The binder covers a surface of strands and neighbouring helices, rich in arginine and lysine, with a patch of isoleucine and valine and several tyrosines. This surface belongs to a DUF4258 domain-containing protein from the candidate division MSBL1 archaeon SCGC-AAA382C18.

Target sequence: MKIVFSDHSLERLKQRNISRRKIREILKNPDETRNGKYGRKIAHRYENDKLIRIIYIKKGENRYVIITAYKTDPDRYGDKKWK

Starting minibinder, 73 residues: NNLAALLADEGQTPEEQADEELAMMIYTAHQILEALRSGKASRREIMKLFRAFMRHYRHYRAALRLIRKEAQQ

Backbone model:
Amino acid sequence: MKIVFSDHSLERLKQRNISRRKIREILKNPDETRNGKYGRKIAHRYENDKLIRIIYIKKGENRYVIITAYKTDPDRYGDKKWK
Amino acid sequence: NNLAALLADEGQTPEEQADEELAMMIYTAHQILEALRSGKASRREIMKLFRAFMRHYRHYRAALRLIRKEAQQ
Repeated sequence: MKIVFSDHSLERLKQRNISRRKIREILKNPDETRNGKYGRKIAHRYENDKLIRIIYIKKGENRYVIITAYKTDPDRYGDKKWK
Repeated sequence: NNLAALLADEGQTPEEQADEELAMMIYTAHQILEALRSGKASRREIMKLFRAFMRHYRHYRAALRLIRKEAQQ
């Protein structure tokens, strides 16, 4: 698995206290994935009463470009998928 | 003026949308610069990237307008 972080994405991760290791762990086994607009993909991890949301572009089988990631309220995204 | 609302994922706040679109602008700008630096990208390929950048810019601006509208309520 190859994960590419721009300087911008690394800056956001630092500000939001999300480690690169956490991003790798989530992408390996996300709780769910969604398709975003214009070819973007979204990985979700529900953890510690928060939703970690990763916006990325998948380039090939094992290559991921991280666009942004943040922690947010899980209720904000409608369905709770924890069952 | 509905553009931001039409583009948002269900549940996405305007602030989250703006963050995402700004990040996509930056990513696309890097793609343009790399394509230009390589000297191998066609004019058509460069213009496609530029159009994508401008799309994200318009979407970013739409999200900012929605943020301002909500702040006035």

All structures and effects here come from a structure prediction model and its interface score, with no experiment to confirm them.

At the start, binder helix 2 makes most of the contacts. Its E16, D19, E20 and E21 form salt bridges with target arginines, while its M24 and Y27 rest on target I57 and I67. The preceding loop reaches target R53 and R76, and helix 3 lies against target Y38. Each variant is made from the best design so far, called the parent sequence.

With E21L+A23G, both in helix 2, predicted affinity rises. Leucine gives up the salt bridge to target R40, and glycine loses most of alanine's packing on target I67. Binder D19, however, gains hydrogen bonds to target H8 and packing on T68. Removing the methyl group may let the helix settle closer, though neither substitution is tested alone. Both enter the parent sequence.

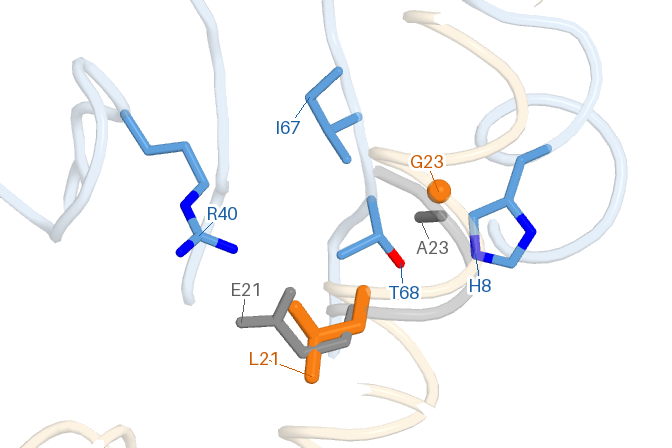
E21L+A23G near target H8, R40, I67 and T68, with old side chains gray, new ones orange and target residues blue. Dashes in these pictures mark polar contacts in a single prediction; the discussion ignores those that don't recur across predictions.

E16Q+E20D, also in helix 2, is inferior by the score. Glutamine preserves the hydrogen bonds to target T72 and Y77. Aspartate still pairs with target R40 but no longer packs against I55 and T68, so its shorter reach may be the cost. Binder L7 also loses its backbone hydrogen bond to target K37.

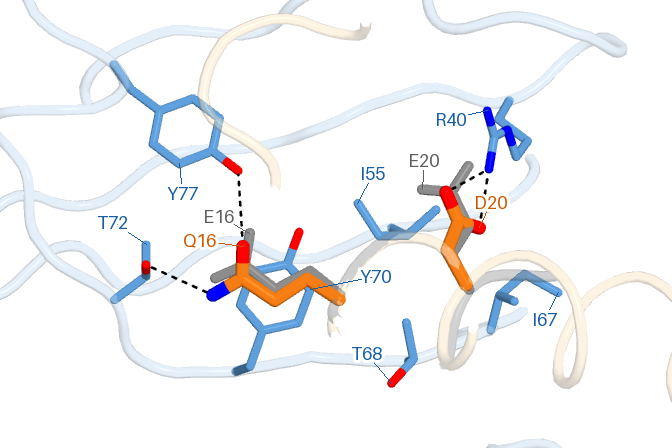
E16Q+E20D with target R40, I55, T68, Y70, T72 and Y77.

Q12L+E20Q changes the loop and helix 2, and predicted affinity falls sharply. In the parent sequence, Q12 only grazes the target, while E20 pairs with target R40. The model cannot place this variant reliably, so there are no new contacts to explain the loss.

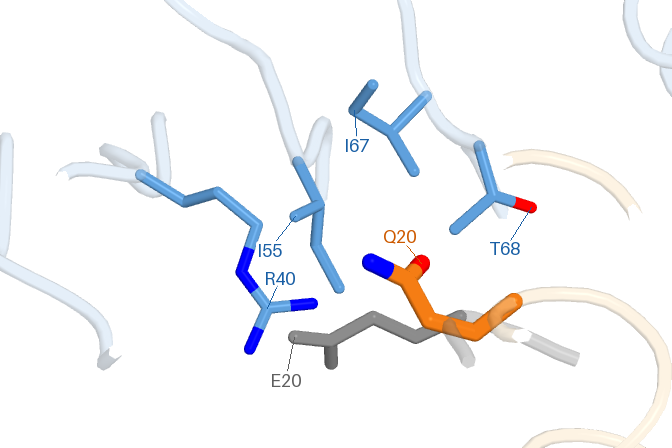
E20Q with target R40, I55, I67 and T68.

D19W+R55Y, in helices 2 and 3, leaves predicted affinity about level. Tryptophan trades aspartate's polar bonds to target H8, R12, R16 and T68 for packing on R16 and Y70. The new tyrosine stays against target Y38 and adds a hydrogen bond to K37. Gains here and nearby may offset the losses, and the parent sequence stays.

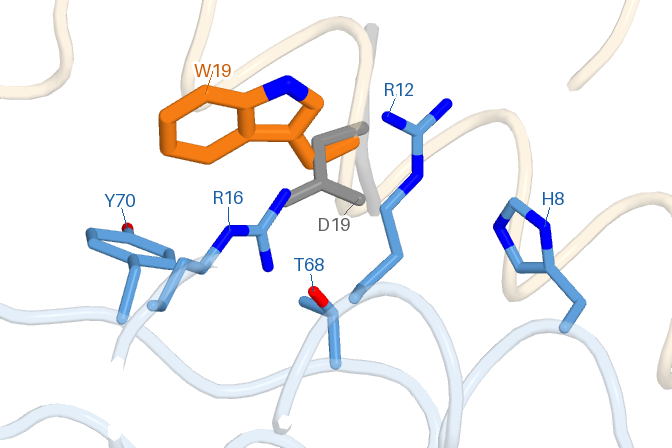
D19W among target H8, R12, R16, T68 and Y70.

A8V, in the binder loop, is expected to hurt badly. Valine presses on target K37, which alanine only brushes, and binder L7 loses its backbone hydrogen bond to that lysine. A side chain that branches so near the backbone may force the loop into a less suitable shape.

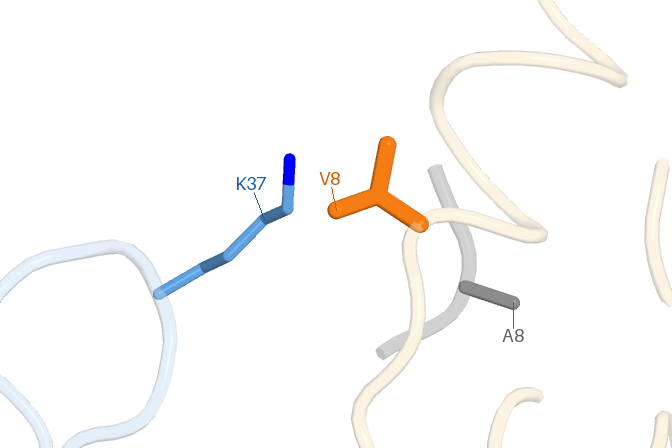
A8V beside target K37, with the old binder laid onto the new pose.

Next door in the loop, D9E gives higher predicted affinity. Aspartate pairs with target R53 alone, whereas glutamate bridges R34 and R53 and lies against Y77. The extra methylene probably carries the same charge within reach of both arginines. D9E joins the parent sequence.

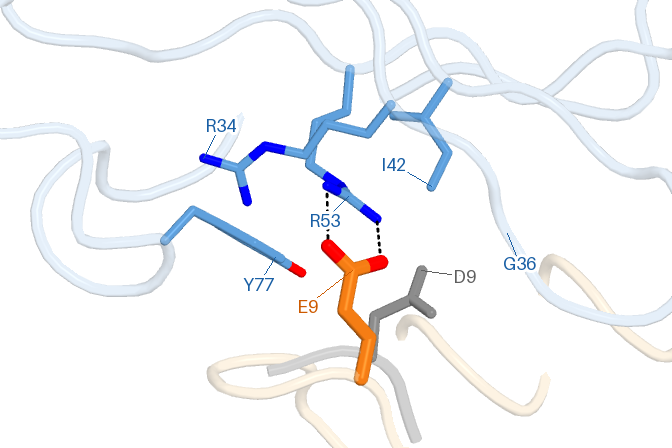
D9E with target R34, R53 and Y77.

L22N+G23N, in helix 2, is far inferior by the score. Position 22 loses most of its contact with target H8, while the asparagine at 23 sits against target I67 and T68. Binder D19 loses the very contacts it gained when G23 arrived. This suggests there is little room at position 23, although losing the leucine may matter too.

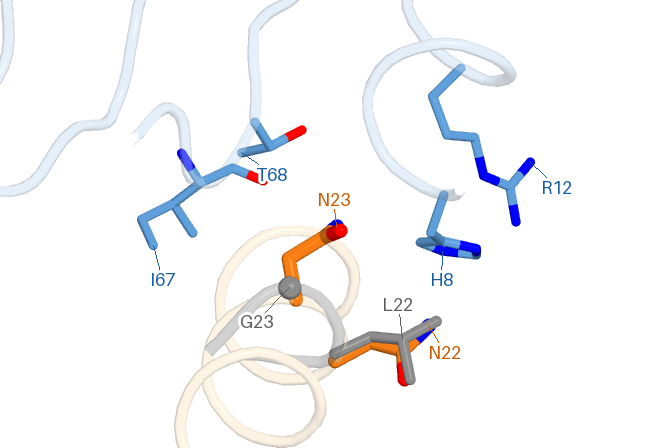
L22N+G23N near target H8, R12, I67 and T68.

Q12E+H56M, in the loop and helix 3, is expected to help. Both old residues make only glancing contact. Now glutamate pairs with target R53 and rests on Y77, and methionine takes over packing on target Y38 from binder R55 and H59. The loop also rearranges: binder E10 engages target R34 and R53, while binder E9 moves to target K37. Both substitutions pass into the parent sequence.

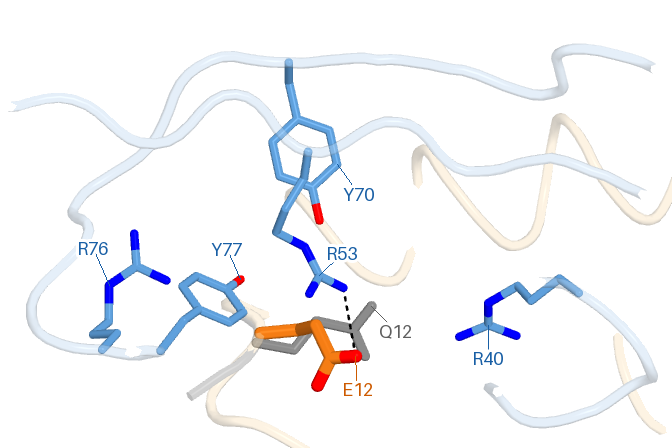
Q12E with target R40, R53, Y70, R76 and Y77.

R55I, in helix 3, makes no real difference to the score. Isoleucine packs against target Y38, which the arginine now hardly reaches. With binder M56 already on that ring, more contact may add little, and the substitution is not kept.

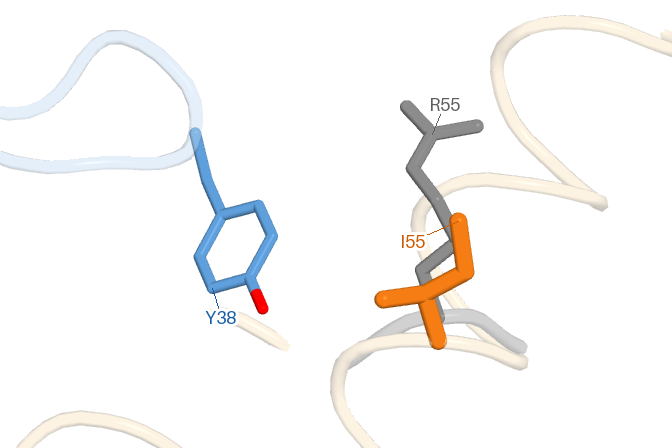
R55I beside target Y38.

With E20R in helix 2, predicted affinity is much lower. In the parent sequence, glutamate bridges target R40 and R53, hydrogen bonds to Y70 and lies on I55. Arginine instead brings positive charge close to R40, and binder E10 loses its salt bridges as well. Repulsion is the likely cause.

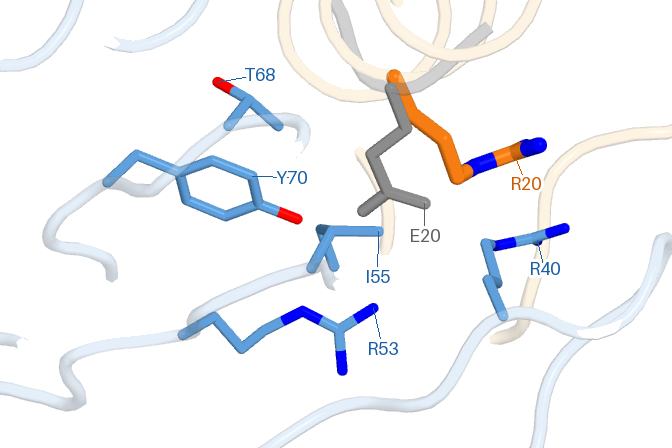
E20R facing target R40, R53, I55 and Y70.

Under the loop substitution E12Y, predicted affinity falls. Tyrosine keeps the contact with target Y77 and hydrogen bonds to R40 and R53, but the salt bridges from binder positions 10 and 12 disappear. Neutral hydrogen bonds seem a poor replacement for charge here.

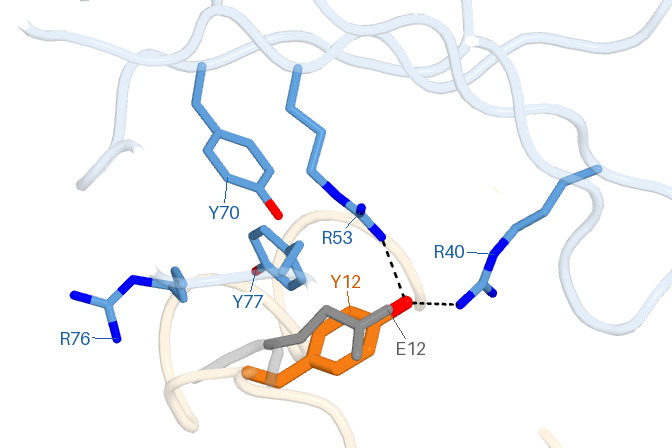
E12Y near target R40, R53 and Y77.

L7E+E9D, in helix 1 and the loop, scores about the same as the parent sequence and is set aside. Position 7 goes from brushing target K37 to having no stable partner. Aspartate 9 exchanges the salt bridge to target K37 for bridges to R34 and R53, which binder E10 gives up, and its backbone bonds to that of target N35 and K37. The loop's acids appear able to swap duties, perhaps making length at position 9 less important than before.

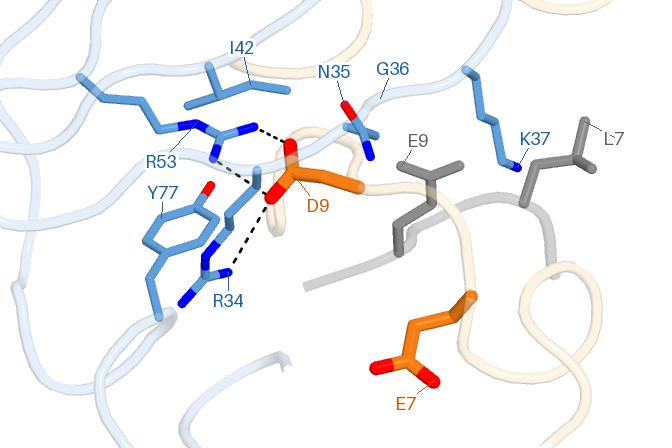
L7E+E9D with target R34, N35, K37 and R53.

E20F, in helix 2, leaves predicted affinity essentially unchanged. Glutamate's salt bridges go, but the ring lies against target Y38, R40, I55 and I67, and binder E12 picks up the pairing with R40. This spot has both charged and nonpolar walls, so broad packing can apparently stand in for charge. The parent sequence keeps E20.

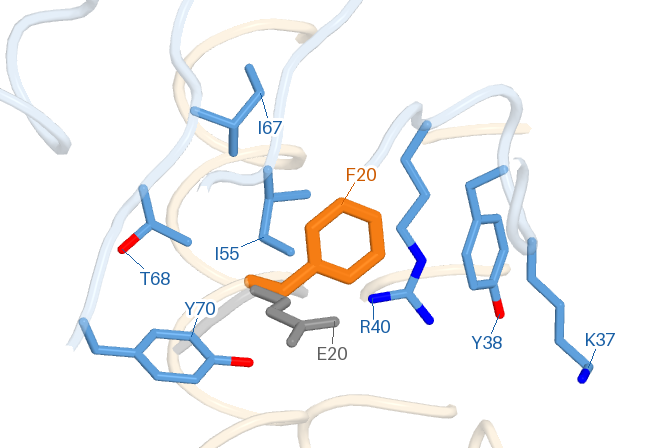
E20F among target Y38, R40, I55 and I67.

E12Q+H59D, in the loop and helix 3, is expected to hurt. Aspartate hydrogen bonds to target Y38 just as histidine does. Glutamine stays on target Y77 but cannot form the salt bridge to R53, and binder E10 lets go of target R34. As with E12Y, the missing charge is a plausible cause, though it is not isolated here.

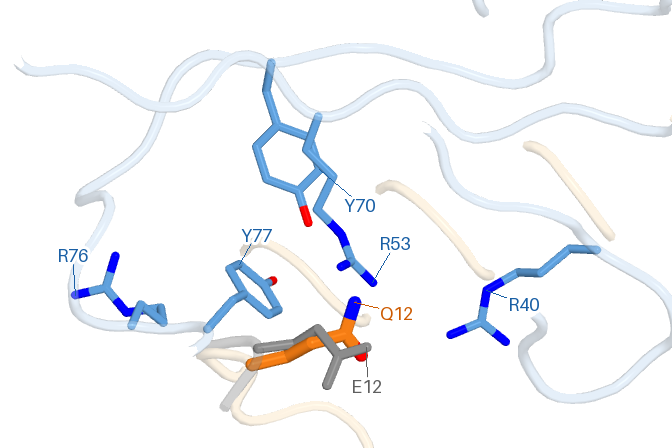
E12Q near target R40, R53 and Y77.

For E10A+D19N, in the loop and helix 2, predicted affinity falls steeply. Alanine abandons target R34 and R53. Asparagine still hydrogen bonds to target R12 and T68 but lacks the salt bridges to R12 and R16 and the bonds to H8. Two groups of arginines lose an acidic partner at once, and either loss could dominate.

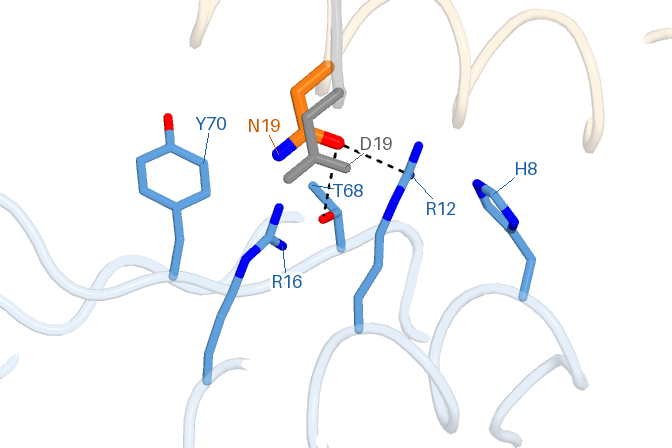
D19N with target H8, R12, R16 and T68.

The loop variant E10N+E12D has lower predicted affinity. Asparagine makes a hydrogen bond to target R40 in place of the bridges to R34 and R53, and aspartate pairs with target R76 instead of R53. Both positions thus leave R53, suggesting that where the loop's charge lands matters.

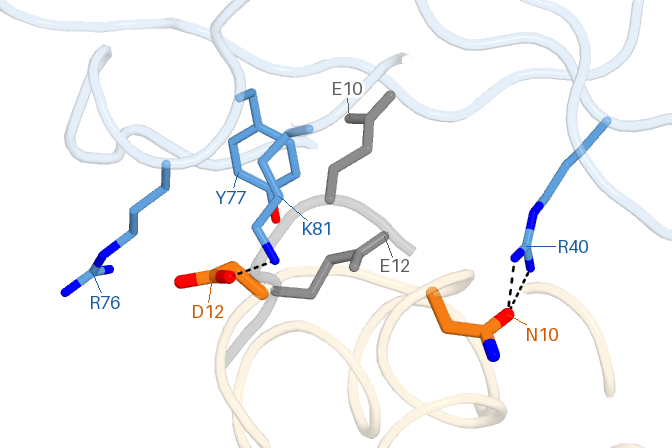
E10N+E12D near target R40, R76, Y77 and K81, with the old binder laid onto the new pose.

L7Q+D19L, in helices 1 and 2, is markedly inferior by the score. Position 7 remains at the fringe of the interface. Leucine touches target T68 and Y70 but cannot reproduce aspartate's bonds to H8, R12 and R16, and binder E9 and E10 shed contacts too. The lost polar network is probably the larger problem.

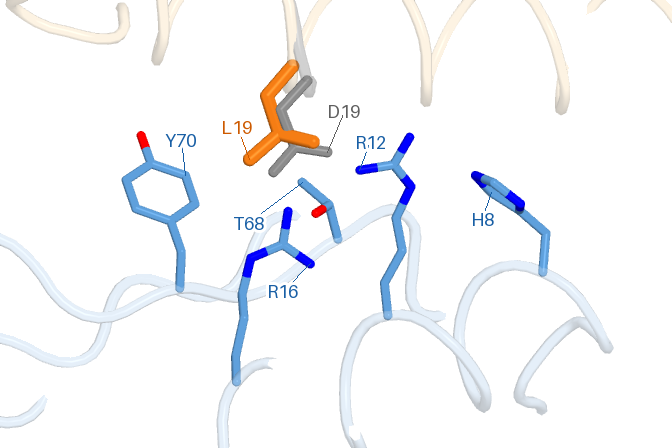
D19L among target H8, R12, R16, T68 and Y70.

D19S+I26K, both in helix 2, is expected to hurt greatly. It removes the acid serving target R12 and R16 and puts a positive charge where isoleucine rests on target H8. Both changes seem ill suited to a basic surface, but no dependable bound structure emerges to show what happens.

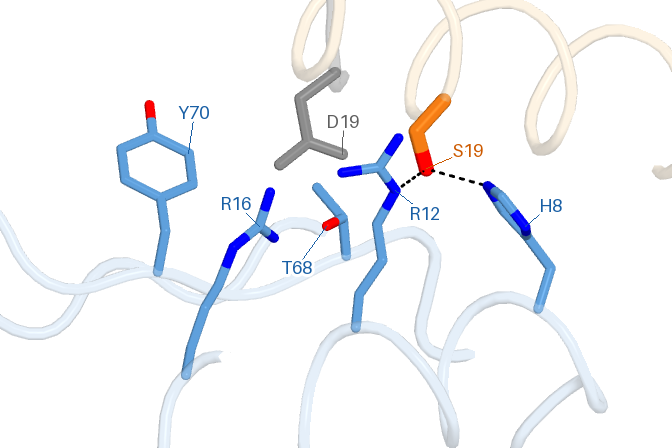
D19S with target H8, R12, R16 and T68.

The best design overall carries D9E+Q12E+E21L+A23G+H56M. Its predicted affinity is far higher than that of the starting design, and its interface is modelled with confidence.

Final sequence: NNLAALLAEEGETPEEQADELLGMMIYTAHQILEALRSGKASRREIMKLFRAFMRMYRHYRAALRLIRKEAQQ

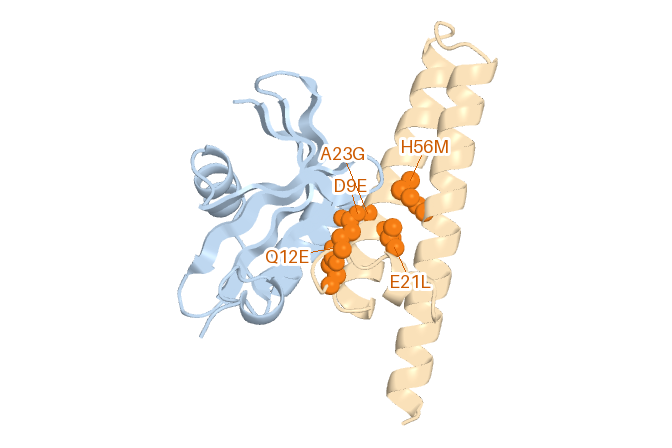
The final complex, with the target pale blue, the binder pale orange and side chains that differ from the start as orange spheres.

The predictions favor a binder that meets this target's basic residues with well-placed acids. In the loop, that means glutamates at 9, 10 and 12, facing target K37, R34 and R53, although aspartate at 9 is tolerated alongside L7E. In helix 2, it means E16 for target R76, D19 for target H8, R12 and R16, and E20 for target R40 and R53. Large aromatics are the only replacements tried at 19 or 20 that break even: phenylalanine at 20, and tryptophan at 19 when accompanied by R55Y.

Nonpolar contacts complete the modelled interface. Binder M24 and Y27, never varied, cover the patch around target I57 and I67. Binder L22 and I26 lie on target H8, binder L21 and M56 lie on target Y38, and glycine at 23 seems to allow a close fit. The predictions argue against arginine at binder position 20, valine at 8 and a neutral residue at 12. On the less direct evidence of paired substitutions, they also disfavor shortening E20, adding bulk at 23, removing the acid at 10, and replacing D19 with a small or aliphatic neutral residue.